# Nanobody variants against FluMu gp41

Our target is the Mu-like prophage FluMu protein gp41 from Oceanospirillaceae.

Target sequence: MGNIKGKLTNGILFEGKKQTDYEMREVETAGELFDAEIESGGVENQLAFNGALIARQLVRVGDFTGPFGIEHIRKLSPQDFTELRKAQGKLSKASSESETEETV

Starting nanobody, numbered sequentially along the chain: EVQLVESGGGVVQPGRSLRLSCAASGFRLFYFTMHWVRQAPGKGLEWIGNIFLTGSTKYNPSLKSLVTISRDDSTNTLYLQMNSLRAEDTAIYYCARDKGFGGFAGGDLEGLDSWGKGTLVTVSS

In silico complex, binder last:
Amino acid sequence: MGNIKGKLTNGILFEGKKQTDYEMREVETAGELFDAEIESGGVENQLAFNGALIARQLVRVGDFTGPFGIEHIRKLSPQDFTELRKAQGKLSKASSESETEETV
Amino acid sequence: EVQLVESGGGVVQPGRSLRLSCAASGFRLFYFTMHWVRQAPGKGLEWIGNIFLTGSTKYNPSLKSLVTISRDDSTNTLYLQMNSLRAEDTAIYYCARDKGFGGFAGGDLEGLDSWGKGTLVTVSS
């Protein structure tokens, strides 16, 4: 089970159009953590680290399928960055289990 | 619903060790910086340390030789190992989730958005 899909409020501009629909995957390798740490200057730089990691986890935003880098993340609205951080927390859940807990 | 539930507290003699647990639900621990914080009777909140997504840790310098933070991603559980306990370690111990928006410069507790109810540790002879 895997990727989470959602919608950014502001999105990114690609090919002259606002792109808002995103798909995010799990971190799959230790190399992705290493690369995020290098790109951010260290895990203690939490905003930069989380942004670099999200860039590796994004499969697509609308028609844009990557490659994503921290520069794409730097251009997101604060609201959109927060949405992607929330999506990270929901990864690996079966489609129904966390929704059940959230509705109770 | 994000929940954090601490356990493992109790009465313990000075010099002994104790391992506290923090069970998380509603989110994956792996993707968040997690913290331990304590409050001794009549005192303010004291930051103990954290664990980052990579597994690296940072500790309050005054406690660094006495505590170890770890996590088990398969059970979504955070741990605090405390050694050589003293009466001054009597406190309510909390785990907390970092929002992840602030740069860490030295134990800023205002960046924490979810807290457990705490577990009481009493160190008495």
């Amino acid at each position: 089970m895997g990727n989470i899909k959602g919608k950014l409020t502001n999105g990114i501009l690609f090919e002259g159009k606002k792109q808002t629909d995103y798909e995010m995957r799990e971190v799959e390798t230790a190399g992705e953590l290493f690369d995020a740490e290098i790109e951010s200057g260290g895990v203690e730089n939490q905003l930069a680290f989380n942004g670099a990691l999200i860039a590796r986890q994004l499969v697509r935003v609308g028609d844009f399928t990557g490659p994503f880098g921290i520069e794409h993340i730097r251009k997101l609205s604060p609201q959109d960055f927060t949405e992607l951080r929330k999506a990270q927390g929901k990864l690996s859940k079966a489609s129904s289990e966390s929704e059940t807990e959230e509705t109770v | 619903e994000v929940q954090l539930v601490e356990s493992g507290g109790g009465v313990v003699q000075p010099g002994r060790s104790l391992r506290l647990s923090c069970a998380a639900s509603g989110f994956r621990l792996f993707y968040f910086t997690m913290h331990w914080v304590r409050q001794a009777p009549g005192k303010g909140l004291e930051w103990i340390g954290n664990i980052f997504l990579t597994g690296s840790t940072k500790y309050n310098p005054s406690l660094k030789s006495l505590v170890t933070i770890s996590r088990d991603d398969s059970t979504n559980t955070l741990y605090l190992q405390m050694n050589s306990l003293r009466a001054e370690d009597t406190a309510i111990y909390y785990c907390a989730r970092d929002k992840g928006f602030g740069g860490f410069a030295g134990g800023d507790l205002e960046g924490l958005d979810s807290w457990g109810k705490g577990t009481l540790v009493t160190v008495s002879s």

Every structure here, and every verdict on binding, comes from computation rather than measurement.

## CDR3 and its neighboring loops

We begin in the binder's CDR3 with K99F, replacing a lysine that only grazes target R85. This variant is predicted to bind far more tightly and becomes the current lead. The ring lies against T82, R85 and K86 on a target helix, and its backbone hydrogen-bonds to R85. The added packing may help, as may removing a positive charge beside two basic residues.

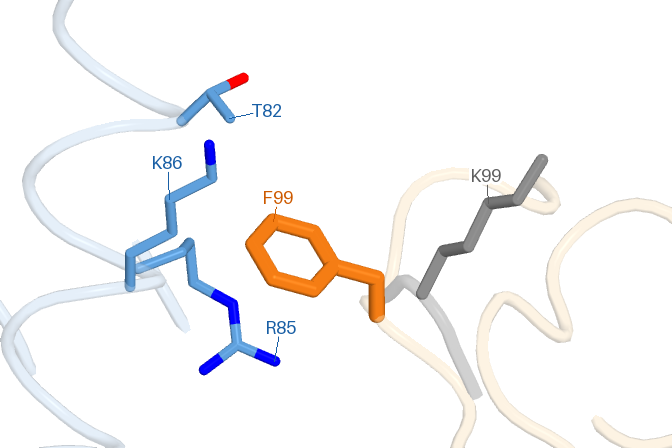
K99F beside target T82, R85 and K86, with the old side chain gray, the new one orange and target residues blue. Each close-up shows one of several predicted models, with close polar atoms joined by dashes; the text goes by what most predictions agree on, which may be fewer bonds.

Next comes F32Q/G100V. In CDR1, F32 rests on target R85 and G89, while G100 in CDR3 brushes target Q46, L47, N50 and R85. Predicted binding is much weaker, so we keep the lead. The variant cannot be placed reliably on the target, and either the lost ring or crowding at 100 could be responsible.

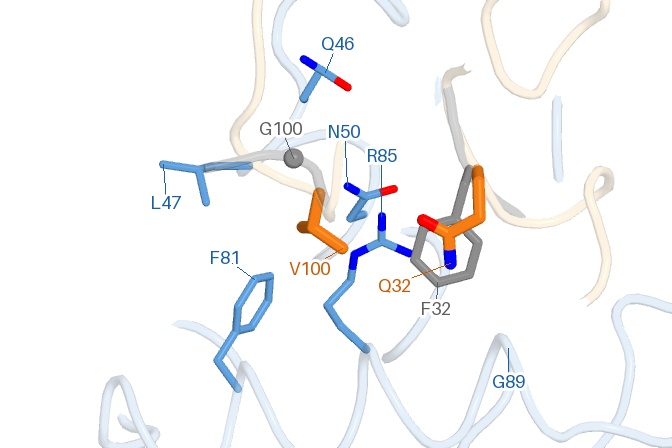
F32Q/G100V, overlaid on the lead's pose, near target Q46, L47, N50, R85 and G89.

In L53V/F99S, we shorten a CDR2 leucine that touches target F49 and remove the ring lying along target T82, R85 and K86. The pair is predicted to bind about as tightly as the lead, which stays. V53 still meets F49, S99 hardly reaches R85, and binder F30 loses target L33. Perhaps losing the lysine matters more than gaining the ring, although V53 could be compensating.

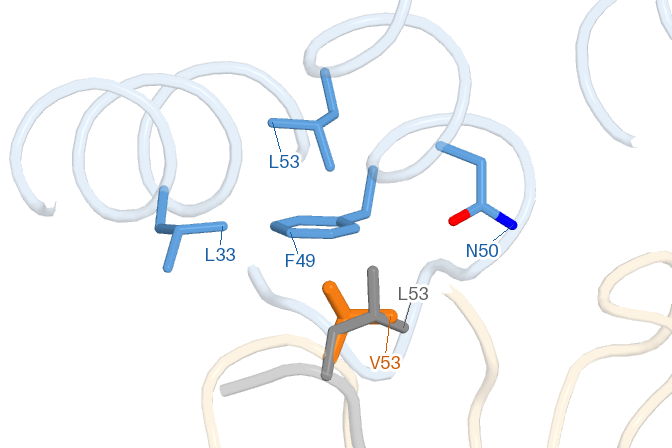
Binder change L53V among the target's L33, F49, N50 and L53.

F52M replaces a CDR2 ring that sits against target loop residues V43 and E44. We get a variant predicted to bind far more weakly, with no dependable model of the complex. A flexible methionine probably cannot stand in for a flat aromatic face.

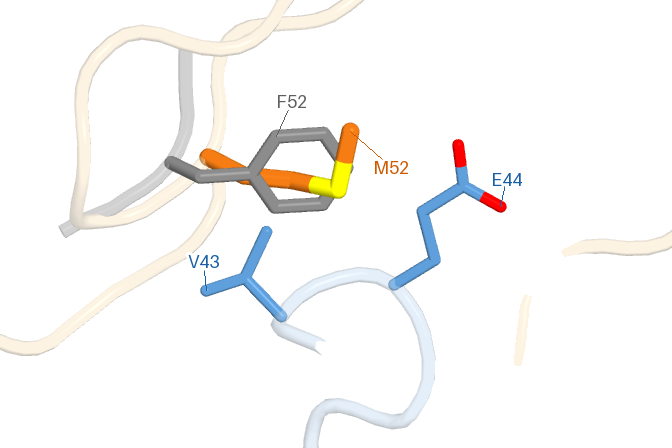
F52M beside target V43 and E44.

Now take F99W/G100T, enlarging both the ring on the target's T82–K86 stretch and the glycine near target Q46 and N50. Modelled binding weakens sharply. The docking is too uncertain to read contacts from, and either larger residue might crowd the loop.

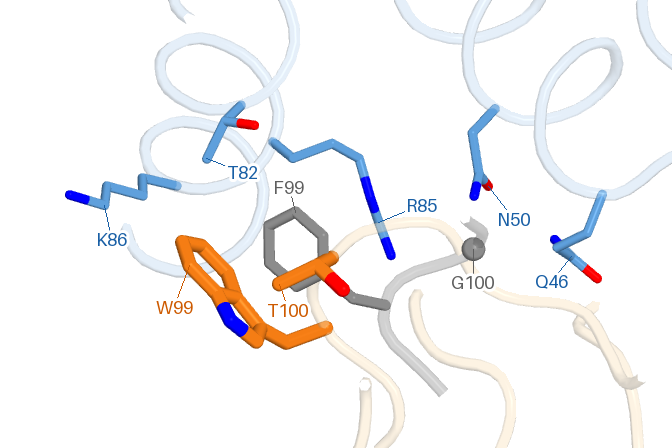
F99W/G100T with target Q46, N50, T82, R85 and K86.

F99S/F101Y removes that same ring at 99 and adds a hydroxyl to F101, which nestles against target L47, F81 and T82. This combination is predicted to bind much more weakly. Y101 keeps only F81 and S99 just skims R85, although binder R28 gains contact with target S92. Since S99 is tolerated alongside V53, suspicion falls on a hydroxyl in a largely nonpolar patch, but that change is not isolated.

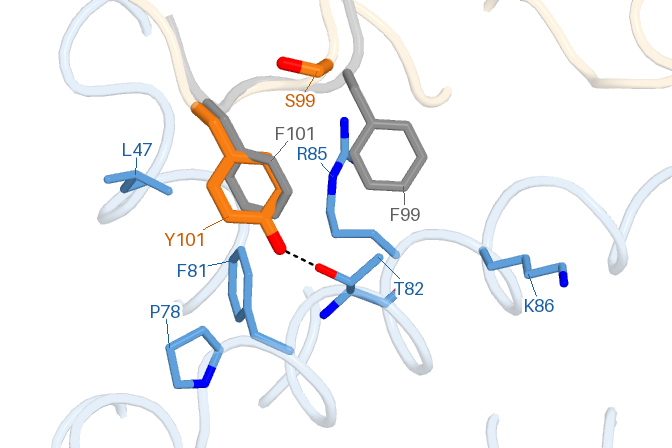
F99S/F101Y near target L47, F81, T82, R85 and K86.

Consider R28D/G100Y. In CDR1, R28 forms a salt bridge with target E26, hydrogen-bonds to the backbone of G89 and L91, and leans on K93; binder G100 lies close to target Q46. The prediction is far weaker binding, and no trustworthy arrangement emerges. Aspartate could repel E26, while tyrosine could overfill the glycine's space.

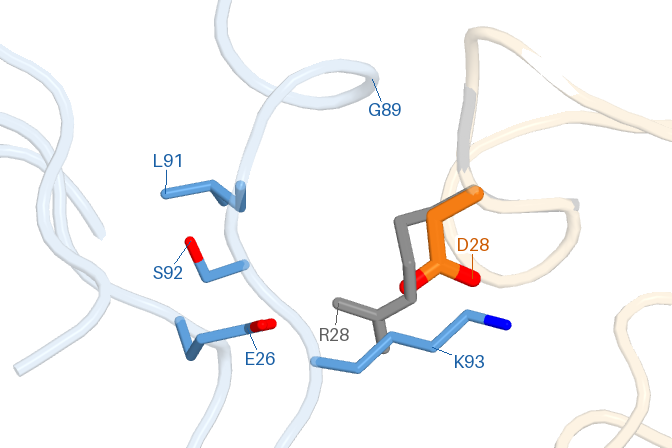
R28D, overlaid on the lead's pose, with target E26, G89, L91, S92 and K93.

## The faces toward target Q46 and R85

F52Y/F99L alters two rings, one on target V43 and E44, the other on target T82, R85 and K86. The variant is predicted to bind more tightly, and we carry both changes forward as the current lead. Y52 also reaches target Q46, as does new packing from binder T33. L99 keeps K86 and the backbone hydrogen bond to R85. Meanwhile, binder T54 loses target F49, and binder F101 loses target F81 and T82. A better fit around Q46 may outweigh those losses.

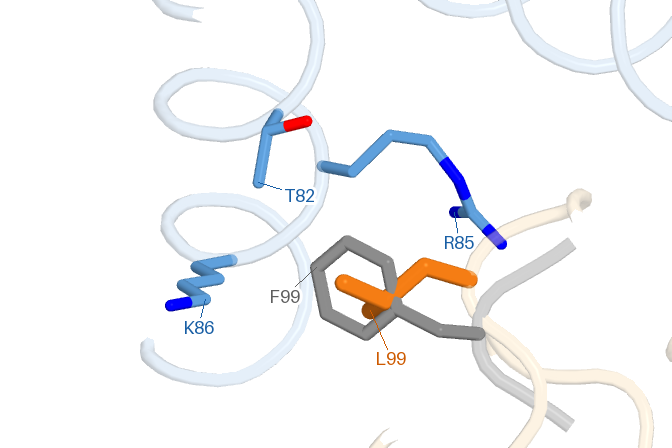
F99L against target T82, R85 and K86.

With F101G, we remove the CDR3 ring that now rests on target L47. Expected binding becomes much weaker. Glycine scarcely reaches L47, binder T33 loses its packing and D98 its hydrogen bond with target Q46, and binder Y31 loses its bond to target Q57. The ring may therefore brace the wider interface.

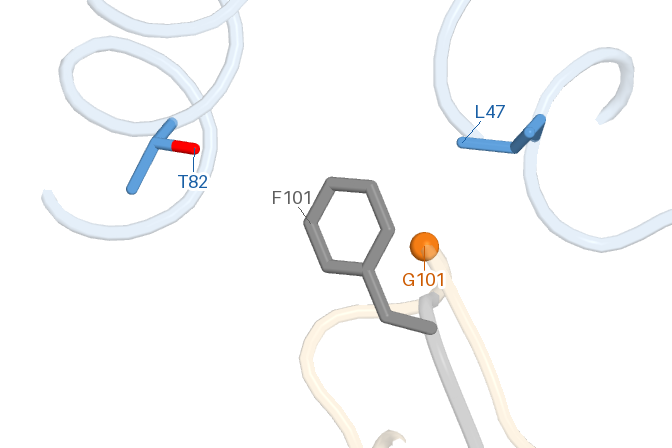
F101G near target L47 and T82.

Y31H/T33N takes us to CDR1. Y31 hydrogen-bonds to target E26, Q57 and the V27 backbone, bonds through its own backbone to R85, and packs among target V27, L53, Q88 and L91. Binder T33 both touches and hydrogen-bonds to target Q46. This variant is predicted to bind far more weakly, with no clear placement. Histidine may be too short for tyrosine's site, though N33 could also contribute.

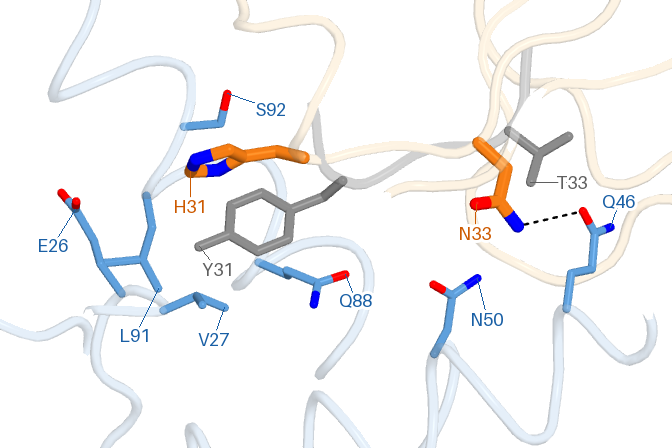
Y31H/T33N with target E26, V27, Q46, Q88 and L91.

Here is G100Y alone, at the glycine that skirts target Q46, L47, N50 and R85. Computed binding is much weaker. Tyrosine packs against target T82 and hydrogen-bonds to it, but Q46 loses the binder's T33 packing and D98 bond, and binder F104 leaves target E44. Making room for the ring seems to displace the loop.

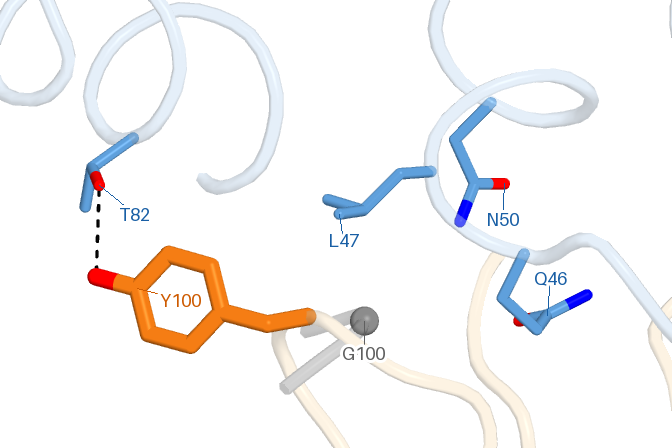
G100Y among target Q46, L47, N50 and T82.

F101G/F104P replaces the CDR3 rings on target L47 and E44, respectively. Together, the changes give far weaker predicted binding. G101 only brushes L47, P104 makes no lasting contact, and the same T33 and D98 interactions with target Q46 disappear. F101G is already costly alone, so we cannot tell what proline adds.

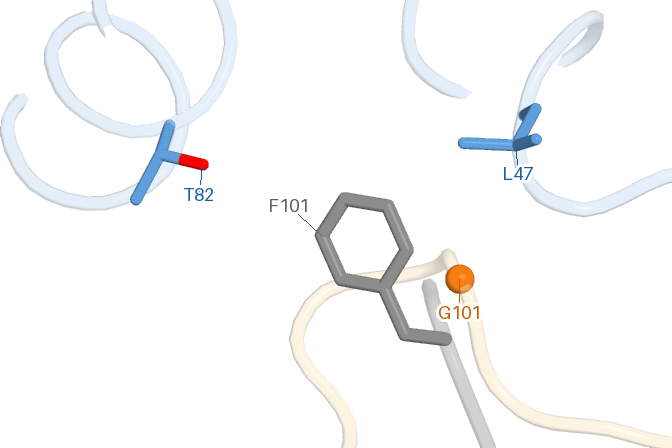
F101G, from F101G/F104P, beside target L47 and T82.

## CDR2 and the surrounding contacts

In T54V/L99F, the CDR2 threonine starts out against target V43, and the leucine against target K86 with a backbone bond to R85. The variant is predicted to bind more weakly. F99 regains its helix packing and binder F101 recovers target F81, yet V54 leaves V43 and merely grazes target L33 and F49. Losing threonine's hydroxyl may matter, but the two effects are not separated.

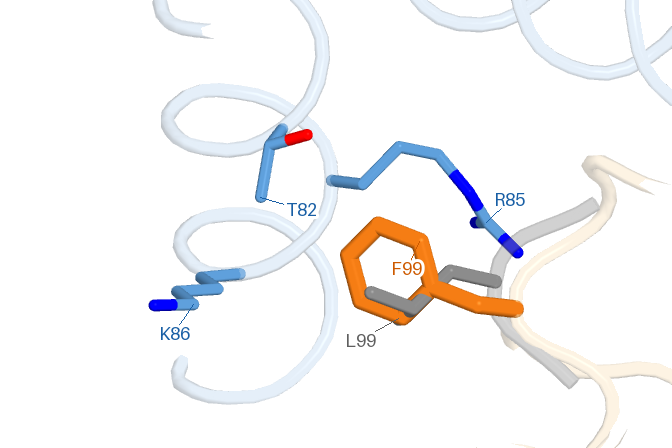
L99F alongside target T82, R85 and K86.

Y31W/T54W puts tryptophan in place of the tyrosine bonded to target E26 and Q57 and the threonine touching target V43. Predicted binding drops steeply, and the complex has no reliable geometry. Either bulky ring could clash, and W31 also lacks tyrosine's hydroxyl.

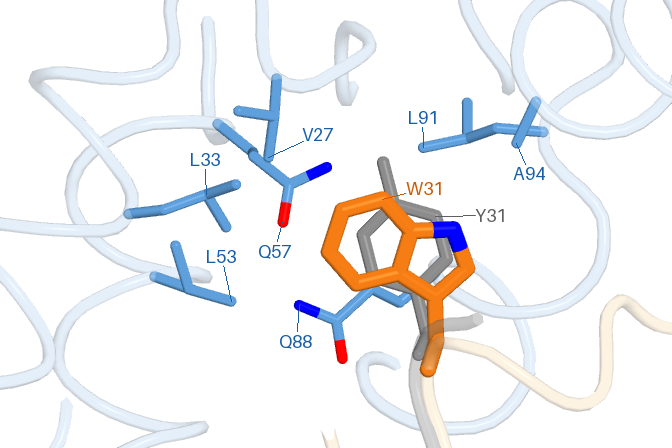
Y31W among the target's V27, L53, Q57, Q88 and L91.

Y52F takes just the hydroxyl off the ring contacting target V43, E44 and Q46. Without it, the nanobody is predicted to bind more weakly. F52 touches the same residues, though binder L99 loses its packing on target K86. This isolates a preference for tyrosine, which the local contacts do not explain.

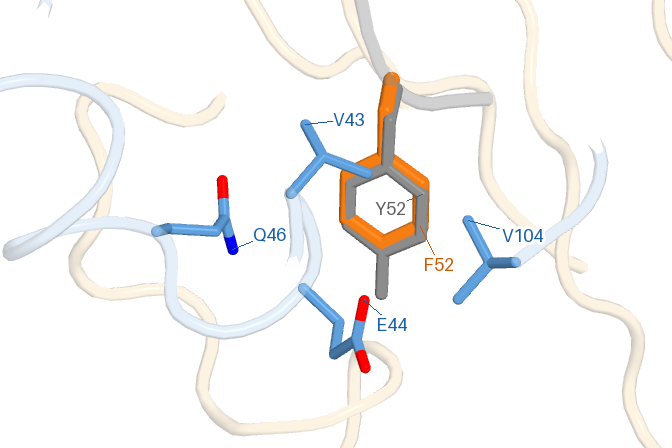
Y52F with target V43, E44 and Q46.

## Around target E44 and Q46

G100H returns us to the glycine lightly touching target Q46, L47, N50 and R85. The prediction is weaker binding, though less severely so than with tyrosine. Histidine likewise packs and hydrogen-bonds at target T82, while the binder loses T33 packing and the D98 bond at Q46, plus F104 packing at E44. That appears to be a poor exchange.

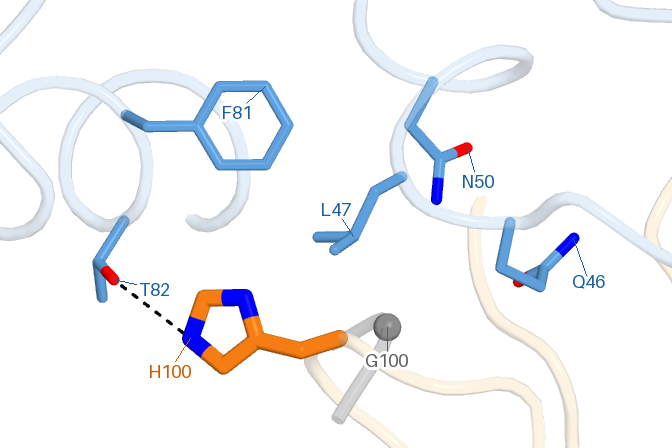
G100H near target Q46, L47, N50, F81 and T82.

Y52S keeps a hydroxyl but removes the ring that covers target V43, E44 and Q46. This one is predicted to bind far more weakly. Serine finds no stable partner, binder K58 loses its packing and salt bridge with E44, and binder T33 stops packing against Q46. Apparently, the hydroxyl needs the ring to carry it.

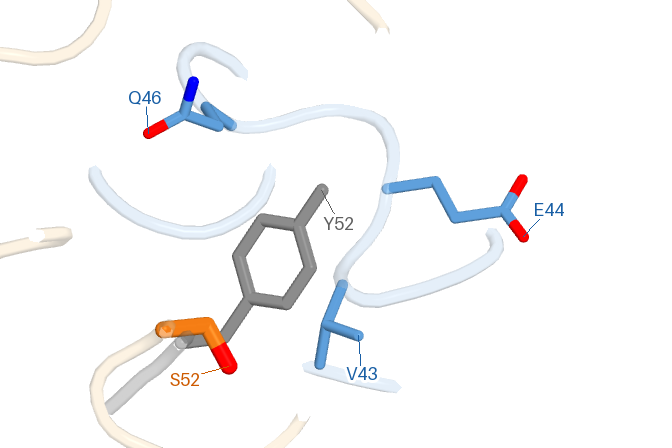
Y52S beside target V43, E44 and Q46.

F30Y/G100S changes two residues with only glancing contacts, F30 near target L33 and G100 near target Q46, L47, N50 and R85. Modelled binding is much weaker. Y30 remains marginal, while S100 packs against Q46 and hydrogen-bonds to N50 and R85, and binder L53 gains target L33. However, we see the same losses at binder T33, D98 and F104 as with G100H. Even serine may disturb the loop, though F30Y could share the cost.

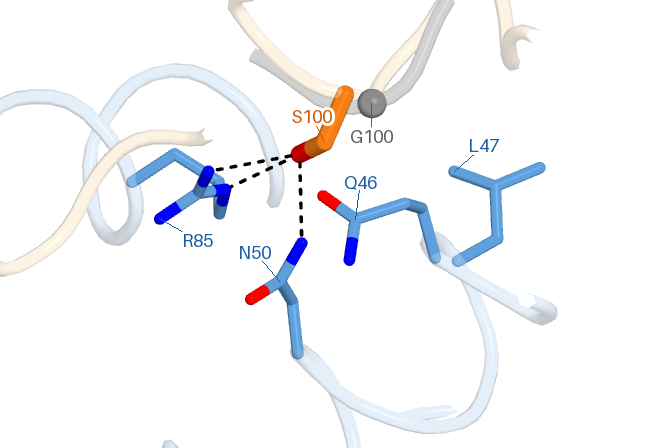
G100S among target Q46, L47, N50 and R85.

## What this target wants from a binder

The best design overall is the F52Y/F99L variant, which differs from the start by F52Y/K99L. It is predicted to bind far more tightly than the start, with moderate confidence in the modelled interface.

Final sequence: EVQLVESGGGVVQPGRSLRLSCAASGFRLFYFTMHWVRQAPGKGLEWIGNIYLTGSTKYNPSLKSLVTISRDDSTNTLYLQMNSLRAEDTAIYYCARDLGFGGFAGGDLEGLDSWGKGTLVTVSS

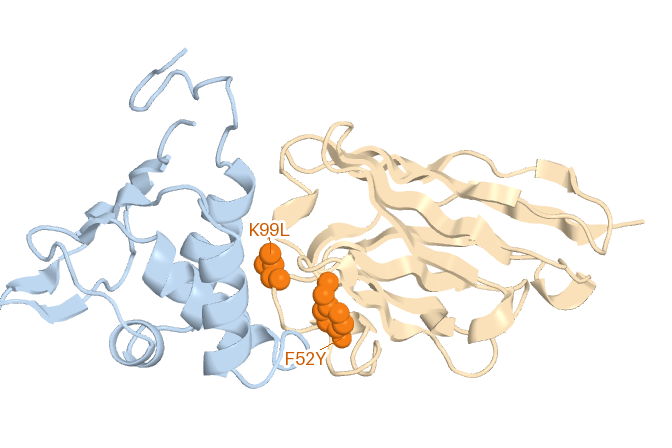
The final complex, with the target pale blue, the binder pale orange and the changed side chains, Y52 and L99, as orange spheres.

So, the predictions favor an aromatic ring at binder position 52, preferably tyrosine, over target V43, E44 and Q46. At binder position 99, they favor an uncharged residue such as leucine or phenylalanine over lysine beside target R85 and K86. They also favor glycine at 100 and phenylalanine at 101, the latter against target L47.

The models support keeping binder R28 and Y31 at target E26, F32 on target R85 and G89, T33 and D98 at target Q46, T54 on target V43, and K58 and F104 at target E44, although none of these is changed alone. They argue against removing the ring at 52 or 101, and against adding a side chain at 100, where new hydrogen bonds come with lost contacts around target Q46 and E44.